Designing a nanobody against a cytochrome c5 family protein

The target was a cytochrome c5 family protein: MTRDAIEKRIEPLGQHYVAGENGDQQQAASGDPRSGQAVYDQFCAACHTSGVMGAPKLNNESDWEPRLAQGMETVLRHAVEGYNAMPPKGTCSDCSEDEIQAAIDYMIEDI

The starting nanobody, numbered sequentially along its chain: QVQLVESGGGLVQAGGTLKLSCAASGSVTFGSRAAWYRQAPGKQRELVASIYGKKYTEYADSVKGRFTISKDNAENTLYLRMNSLKPEDTAVYYCKADIRIGPRDYDYWGQGTQVTVSS

Predicted structure:
């Protein structure tokens, strides 16, 4: 019961201080972040290599220019939240925003 | 140990021009993102300019048309050319850049260079 009261009081906060303080917050401590290429290869390539359903293609300037013209903050938000046919985070539910940004960086590196 | 080293700051009169440089120490390669930030005393650090990939740039509204960010691919050096400087541009200017180490890019901050614009 004690835990219920504590959990209620603190939940909006981050739930509470999860044990491990968070070991769960410590998802960050579970290892180094994935590289942009690793995230791309596993989760983004199915759509972004060939431009499926309007996805801007890897290193394709004409595809990326109109998206980048909206600003990088917008590009990142659309990738994280989902946009048109792109699912949130390209279906990488455990990717951090930094990892999603790294994948975007990989896709535009040469343009 | 990788360090970003800013240079080119100093005291300049209003209306003047400065060119800031940011170079990485050691044998490293810049990744695709780099930016300049600034922080005036008592204020939050703010983004001034960003460059992505080879040529895509973004600027804070307060500096558009006066400042230009660029990157020298051969020298792995980031620049900020600041024209028409105003007293409100007085701040410590920081570069922030991705540095490629092995298969990954990591963000590094420089230590800052002071820019002071007098009237």
């Amino acid at each position: 019961m004690t835990r219920d009261a504590i959990e209620k009081r603190i939940e909006p906060l981050g739930q509470h201080y999860v044990a491990g303080e968070n070991g769960d917050q410590q998802q960050a401590a579970s290892g180094d972040p994935r590289s942009g290429q690793a995230v791309y290869d596993q989760f983004c390539a199915a759509c972004h290599t060939s431009g499926v359903m309007g996805a801007p293609k890897l290193n394709n300037e004409s595809d990326w220019e109109p998206r980048l013209a909206q600003g990088m903050e917008t590009v990142l938000r659309h990738a994280v939240e989902g946009y048109n046919a792109m699912p949130p985070k390209g279906t990488c539910s455990d990717c951090s925003e930094d990892e999603i940004q790294a994948a975007i960086d990989y896709m535009i590196e040469d343009i | 140990q990788v360090q970003l080293v800013e240079s080119g700051g100093g005291l300049v009169q209003a209306g003047g021009t400065l060119k800031l440089s940011c170079a990485a120490s050691g044998s490293v390669t810049f990744g695709s993102r780099a930016a300049w930030y600034r922080q005036a005393p008592g204020k939050q650090r703010e983004l001034v300019a960003s460059i992505y990939g080879k040529k895509y740039t973004e600027y804070a509204d307060s500096v558009k048309g006066r400042f230009t960010i660029s990157k020298d691919n051969a020298e792995n050096t980031l620049y900020l050319r600041m024209n028409s400087l105003k007293p409100e541009d007085t701040a410590v200017y920081y570069c922030k850049a991705d540095i490629r180490i092995g298969p990954r890019d990591y963000d590094y901050w420089g230590q800052g260079t002071q820019v002071t614009v007098s009237s």

All structures and outcomes here were computed predictions, with no experiment behind them.

Round 1 combined p.Ser32Asn, p.Tyr52Phe and p.Tyr106Lys in the nanobody. Ser32 in CDR1 had rested on the target's Asp105 and Glu109, Tyr52 in CDR2 on its Met72, and Tyr106 in CDR3 had just grazed its Asp32. The modelled interface deteriorated. No reliable binding position emerged to show which mutation was responsible, and the starting design remained the template, the best design so far and the basis for the next round.

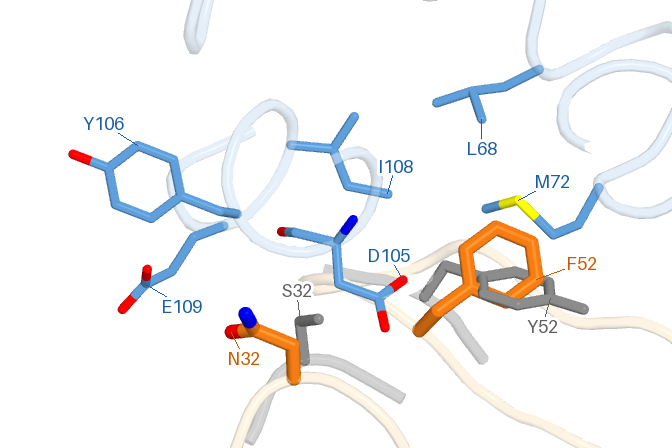
The mutations p.Ser32Asn and p.Tyr52Phe, with old side chains in gray, new ones in orange, and target residues including Met72, Asp105 and Glu109 in blue. Only one of the repeated predictions is pictured each time, with dashes for its possible hydrogen bonds; only those that persist from model to model count as bonds in the text.

Round 2 tried p.Arg33Pro in CDR1, where the arginine had lain against Gln101 and Asp105 on a target helix, forming a salt bridge with the latter. The mutation was expected to hurt, and the nanobody could no longer be placed with confidence. Proline has no charge to offer Asp105 and also restricts the backbone, so either effect may have contributed.

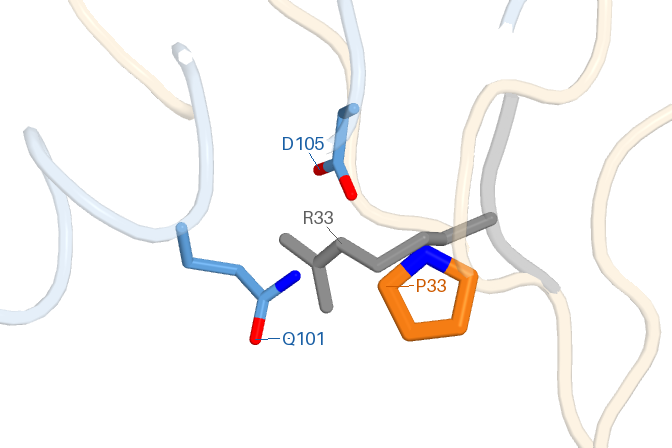
The p.Arg33Pro variant laid onto the template's pose, beside target Gln101 and Asp105.

In round 3, p.Tyr56Phe took the hydroxyl off a CDR2 ring that had touched target Leu68 and Ile111. The modelled interaction stayed about as strong, and the template was kept. In a shifted pose, phenylalanine held both contacts and also reached target Glu65, while the binder's Lys55 settled against target Glu61. The hydroxyl seemed dispensable beside these largely nonpolar partners.

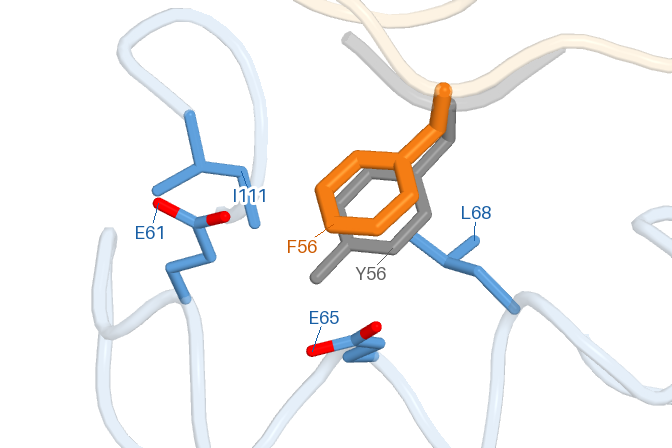
The p.Tyr56Phe site with target Glu61, Glu65, Leu68 and Ile111, the old binder laid onto the new pose.

Round 4 made p.Arg104Gly in CDR3. This arginine had contacted target Asp32, Pro33 and Ser35, with a salt bridge to Asp32 and a hydrogen bond to the Pro33 backbone. Predicted binding hardly changed, so the template stood. Glycine only brushed Pro33 and Ser35, but the pose moved: binder Pro103 gained a backbone hydrogen bond with Ser35, while binder Lys54 lost one with target Ile111. The arginine's contacts were perhaps worth little, or the rearrangement made up for them.

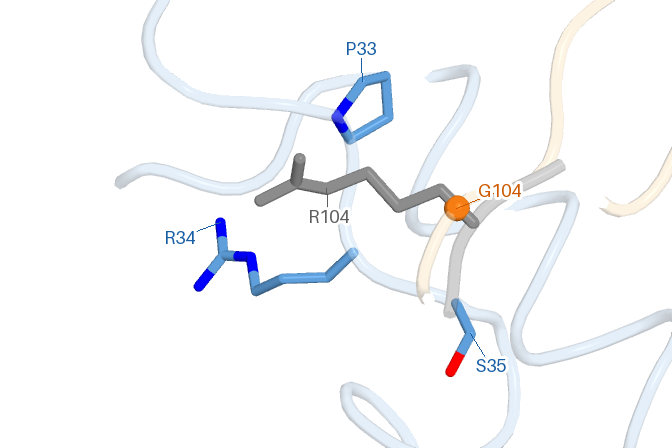
The p.Arg104Gly site with target Pro33, Arg34 and Ser35, the old binder laid onto the new pose.

Round 5 brought together p.Ser32Phe, p.Arg33Lys and p.Lys54Arg. Ser32 and Arg33 had faced the target helix around Asp105, while Lys54 in CDR2 had touched target Asp110 and shared a backbone hydrogen bond with Ile111. The modelled interaction got weaker, leaving no dependable pose. A phenyl ring may have crowded the helix, or lysine may have paired less well with Asp105, but the effects could not be separated.

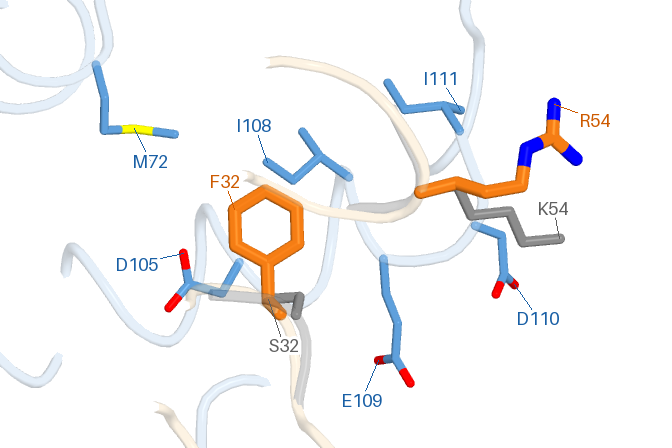
The mutations p.Ser32Phe and p.Lys54Arg laid onto the template's pose, near target Asp105, Glu109, Asp110 and Ile111.

Round 6 introduced p.Gly53Asp at a CDR2 glycine that had skimmed target Ile108, Glu109 and Ile111. The modelled interface deteriorated sharply, and the nanobody's position became uncertain. Aspartate probably added bulk where there was little room, and its negative charge near Glu109 may have made matters worse.

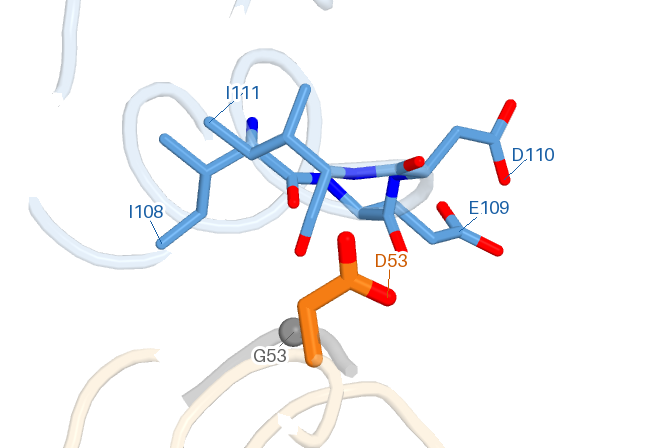
The p.Gly53Asp variant laid onto the template's pose, with target Ile108, Glu109, Asp110 and Ile111.

Round 7 paired p.Ser32Ala with p.Tyr56Leu. The serine had sat against target Asp105 and Glu109, and the tyrosine against target Leu68 and Ile111. The modelled interface improved, and both mutations entered the template. Each new residue kept those partners, with Ala32 adding target Ile108 and Leu56 adding target Glu65.

Nearby, the binder's Arg33 reached target Met72, its Tyr52 met target Leu68, and its Lys54 formed a salt bridge with target Asp110 while losing its packing against Ile111. Binder Glu58 let go of target Gly71 and the Met72 backbone. Compact nonpolar side chains plausibly fitted this hydrophobic patch better, although neither mutation could be credited alone.

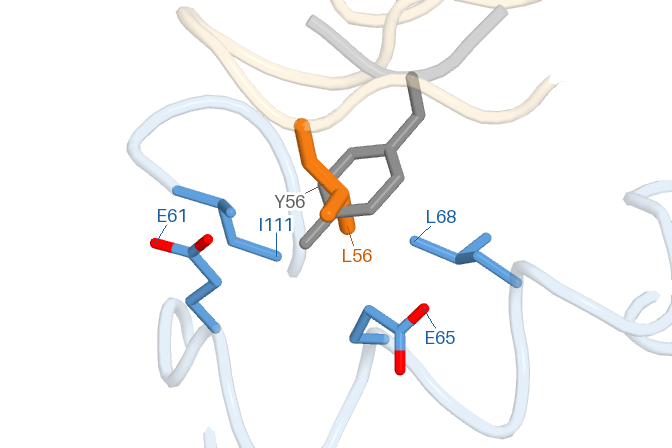
The p.Tyr56Leu site among target Glu61, Glu65, Leu68 and Ile111.

Round 8 removed three charges through p.Arg33Leu, p.Lys54Asn and p.Asp98Asn. Arg33 and Lys54 had formed salt bridges with target Asp105 and Asp110 respectively, whereas Asp98 in CDR3 had sat near the like charge of target Asp105. The set was expected to hurt badly and gave no trustworthy pose. Losing the salt bridges may have outweighed any relief from neutralizing Asp98.

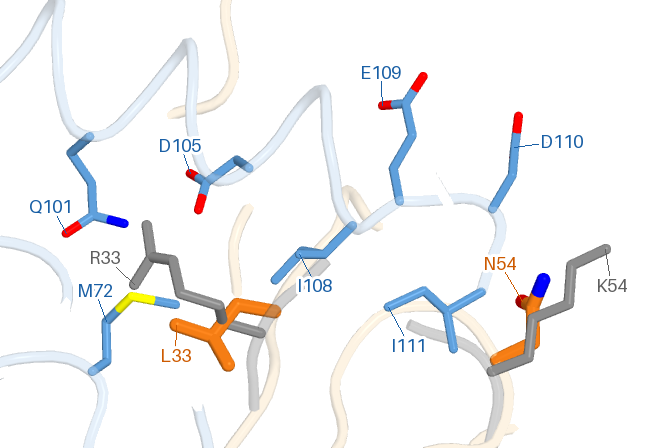
The mutations p.Arg33Leu and p.Lys54Asn, with target residues including Gln101, Asp105, Asp110 and Ile111.

Round 9 changed that same aspartate beside target Asp105 on its own, with p.Asp98Leu. The modelled interaction got stronger, and Leu98 was carried forward. Leucine packed against target Asp105, while binder Arg33 gave up its packing there but kept the salt bridge. The nanobody's own Asp105 also no longer lay close to the target's Asp105, and its Arg104 gained a hydrogen bond to the target's Pro33 backbone. Trading repulsion between acids for a packing contact was the likely benefit.

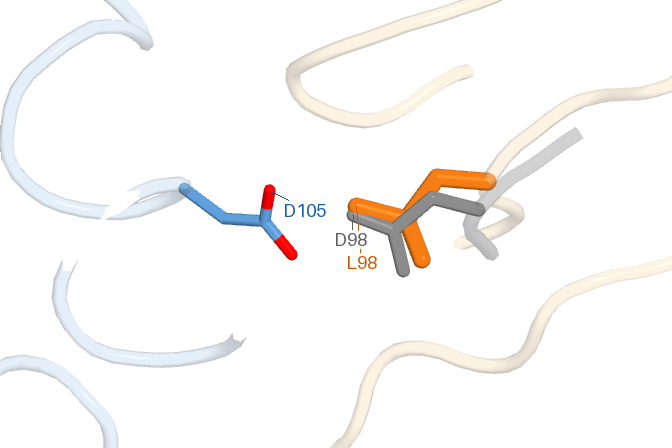
The p.Asp98Leu site beside target Asp105.

Round 10 applied p.Arg33Ala, p.Tyr52Thr and p.Gly53Val. Besides its salt bridge, Arg33 had touched target Met72 and Gln101. Tyr52 had covered target Leu68, Met72 and Ile108, with Gly53 lightly meeting the surface next to it. The modelled interface deteriorated greatly, and no clear pose remained. Losing a charge pair, losing an aromatic ring and adding a branched side chain at the glycine were all plausible causes.

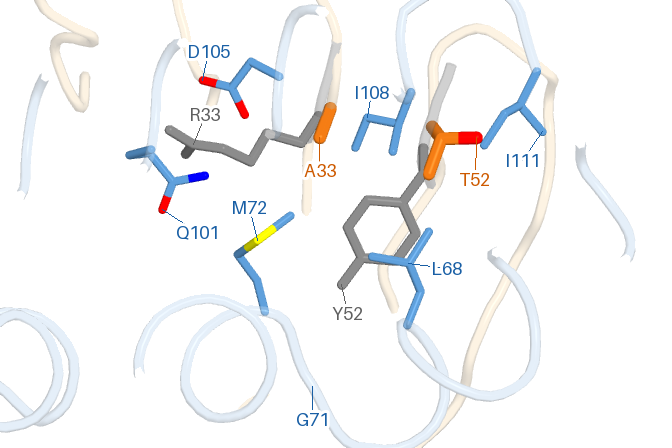
The mutations p.Tyr52Thr and p.Arg33Ala laid onto the template's pose, near target Leu68, Met72, Gln101, Asp105 and Ile108.

Round 11 consisted of p.Leu56Glu, p.Lys96Ser and p.Leu98Tyr. In the template, Leu56 lay against target Glu61, Glu65 and Ile111, Lys96 grazed target Lys8, and Leu98 touched target Asp105. The modelled interaction became much weaker, with no convincing placement. A glutamate beside two target glutamates probably met repulsion, though the larger ring at position 98 or the lost lysine could also have mattered.

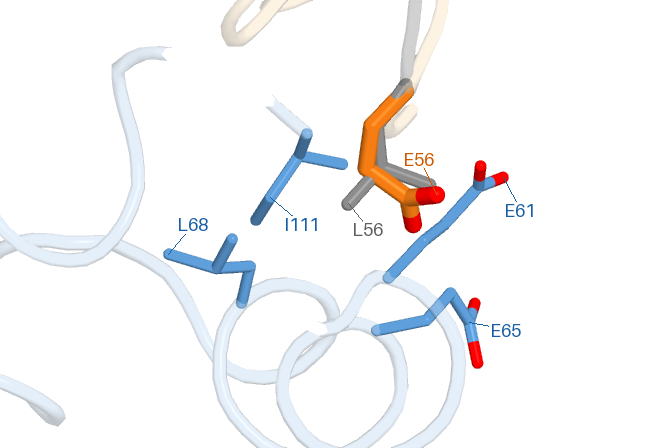
The p.Leu56Glu mutation laid onto the template's pose, with target Glu61, Glu65, Leu68 and Ile111.

In round 12, p.Gly53Ala added a methyl group where the glycine had lightly touched target Ile108, Glu109 and Ile111. This was expected to hurt a great deal. Alanine packed against Ile111, but the pose shifted. Since a small neutral residue also fared poorly, charge alone was unlikely to explain round 6. The position seemed to need either glycine's minimal size or its backbone freedom.

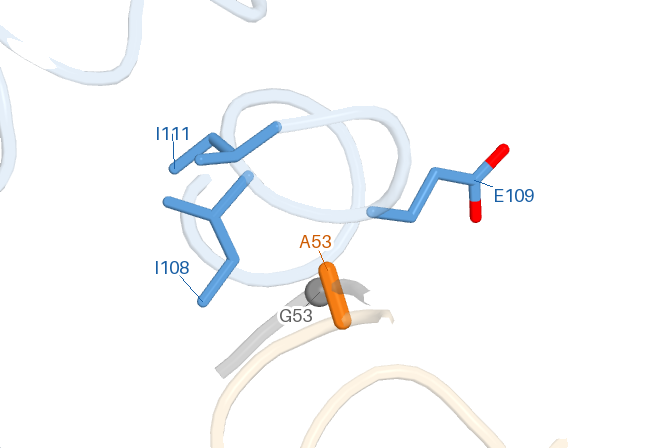
The p.Gly53Ala site facing target Ile108, Glu109 and Ile111.

Round 13 tested p.Lys54Arg alone, replacing a lysine that had a salt bridge to target Asp110 and a backbone hydrogen bond to target Ile111. The modelled interface was essentially as good as before, and the template kept its lysine. Arginine preserved the backbone bond but not the salt bridge, and binder Arg104 lost its hydrogen bond to target Pro33. Neither lost contact appeared essential.

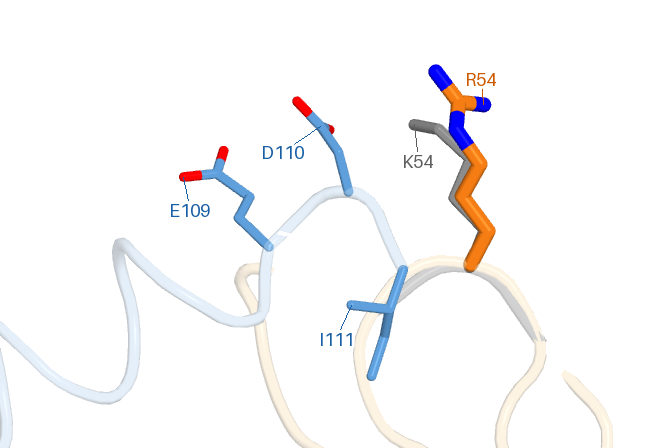
The p.Lys54Arg site next to target Glu109, Asp110 and Ile111.

Round 14 combined p.Ala32Leu, p.Tyr52Ile and p.Gly53Asn. All three original residues had bordered target Ile108, with Tyr52 also spanning target Leu68 and Met72. The modelled interaction got far weaker. Leu32 and Asn53 kept their predecessors' partners, but Ile52 reached only Leu68. Binder Leu56 and Leu98 lost contact with target Ile111 and Asp105 respectively, and the salt bridge from binder Arg100 to target Glu109 broke. Extra bulk at positions 32 and 53, together with the missing ring, may have loosened the whole fit.

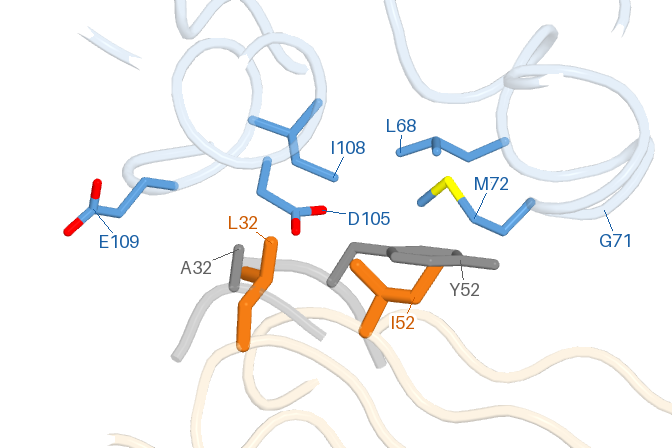
The mutations p.Ala32Leu and p.Tyr52Ile, with target Leu68, Met72, Asp105, Ile108 and Glu109.

Round 15 made p.Gly31Ala, p.Lys54Arg and p.Glu58Ile. Gly31 had no lasting target contact, Lys54 had engaged target Asp110 and Ile111, and Glu58 in CDR2 had rested on target Ala69, close to the like charge of Glu65. The modelled interface improved, and all three joined the template. In a shifted pose, Ile58 lay against target Leu68 and Ala69, Arg54 kept only the backbone bond, and Ala31 still had no steady partner. Replacing a repelled acid with a hydrophobic residue was a plausible explanation, given that p.Lys54Arg alone had been neutral, but no variant isolated it.

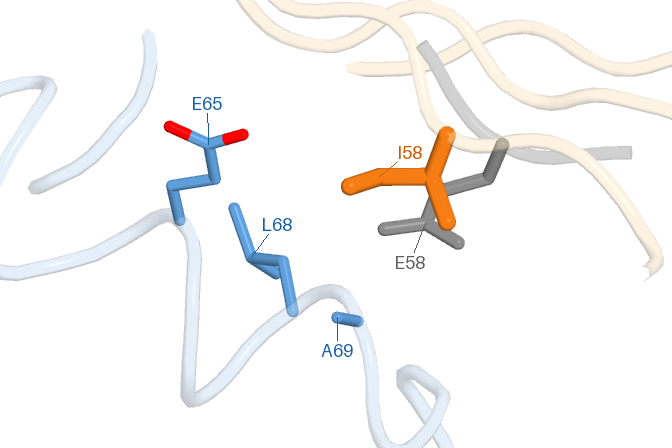
The p.Glu58Ile site with target Glu65, Leu68 and Ala69.

Round 16 placed p.Gly102Phe at a CDR3 position with no consistent target contact. It was expected neither to help nor to hurt, and was not retained. Although binder Lys55 gained a salt bridge to target Glu61, the new ring found no steady partner, which probably explained its lack of effect.

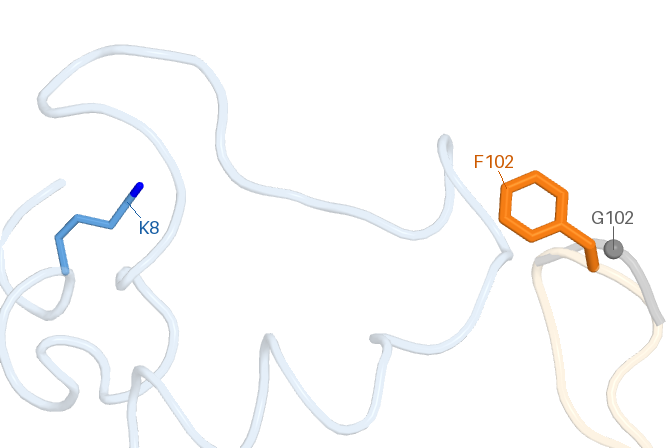
The p.Gly102Phe site, shown with target Lys8.

Round 17 tried p.Tyr52Arg, p.Leu98Val and p.Tyr106Ser. Tyr52 had lain across target Leu68, Met72 and Ile108, Leu98 had met target Asp105, and the binder's Tyr106 had brushed target Leu13 and Gln15. The modelled interface deteriorated severely, and the pose was left in doubt. A charged arginine on the hydrophobic patch was a likely liability, though the other two mutations may have shared the cost.

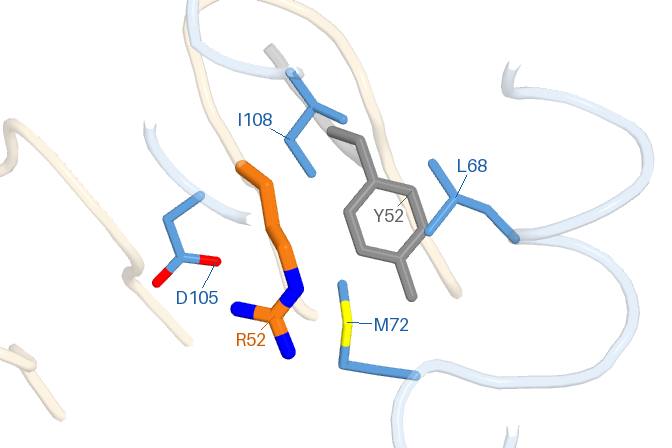
The p.Tyr52Arg site among target Leu68, Met72, Asp105 and Ile108.

The best design overall came from round 15 and carried p.Gly31Ala, p.Ser32Ala, p.Lys54Arg, p.Tyr56Leu, p.Glu58Ile and p.Asp98Leu. Its interface was predicted with confidence and was far better than the one modelled for the starting nanobody.

Its sequence: QVQLVESGGGLVQAGGTLKLSCAASGSVTFAARAAWYRQAPGKQRELVASIYGRKLTIYADSVKGRFTISKDNAENTLYLRMNSLKPEDTAVYYCKALIRIGPRDYDYWGQGTQVTVSS

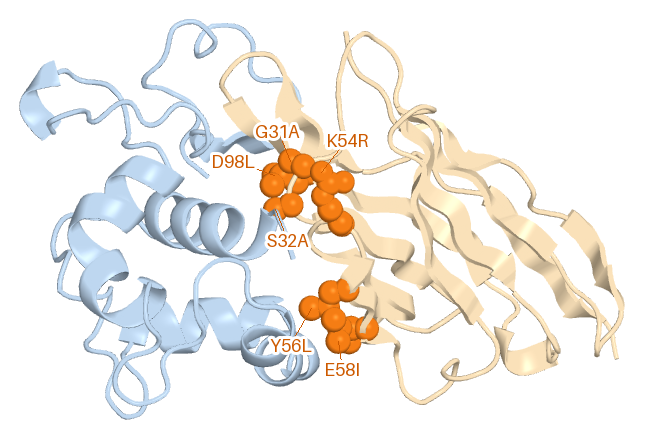
The final complex, with the target in pale blue, the nanobody in pale orange and side chains that differ from the start as orange spheres.

Taken together, the predictions favored a binder that covered the target's hydrophobic Leu68, Ala69, Met72, Ile108 and Ile111 while accommodating the acids around them. CDR2 supplied much of that cover through an aromatic Tyr52 and the aliphatic Leu56 and Ile58, and a small Ala32 in CDR1 fitted against the helix bearing Ile108. Position 53 favored glycine, with even alanine costly. Position 54 contributed a backbone hydrogen bond to target Ile111 and accepted lysine or arginine.

For the acids, the favored design paired binder Arg33 with target Asp105 and binder Arg100 with target Glu109, and used an uncharged leucine at position 98. The predictions argued against acidic binder residues at 56, 58 and 98, all close to target carboxylates, and against bulk at 32 or replacing Arg33 or Tyr52. Much of that advice rested on combined mutations, so the clearest lessons were to keep Gly53 and to prefer leucine over aspartate opposite the target's Asp105.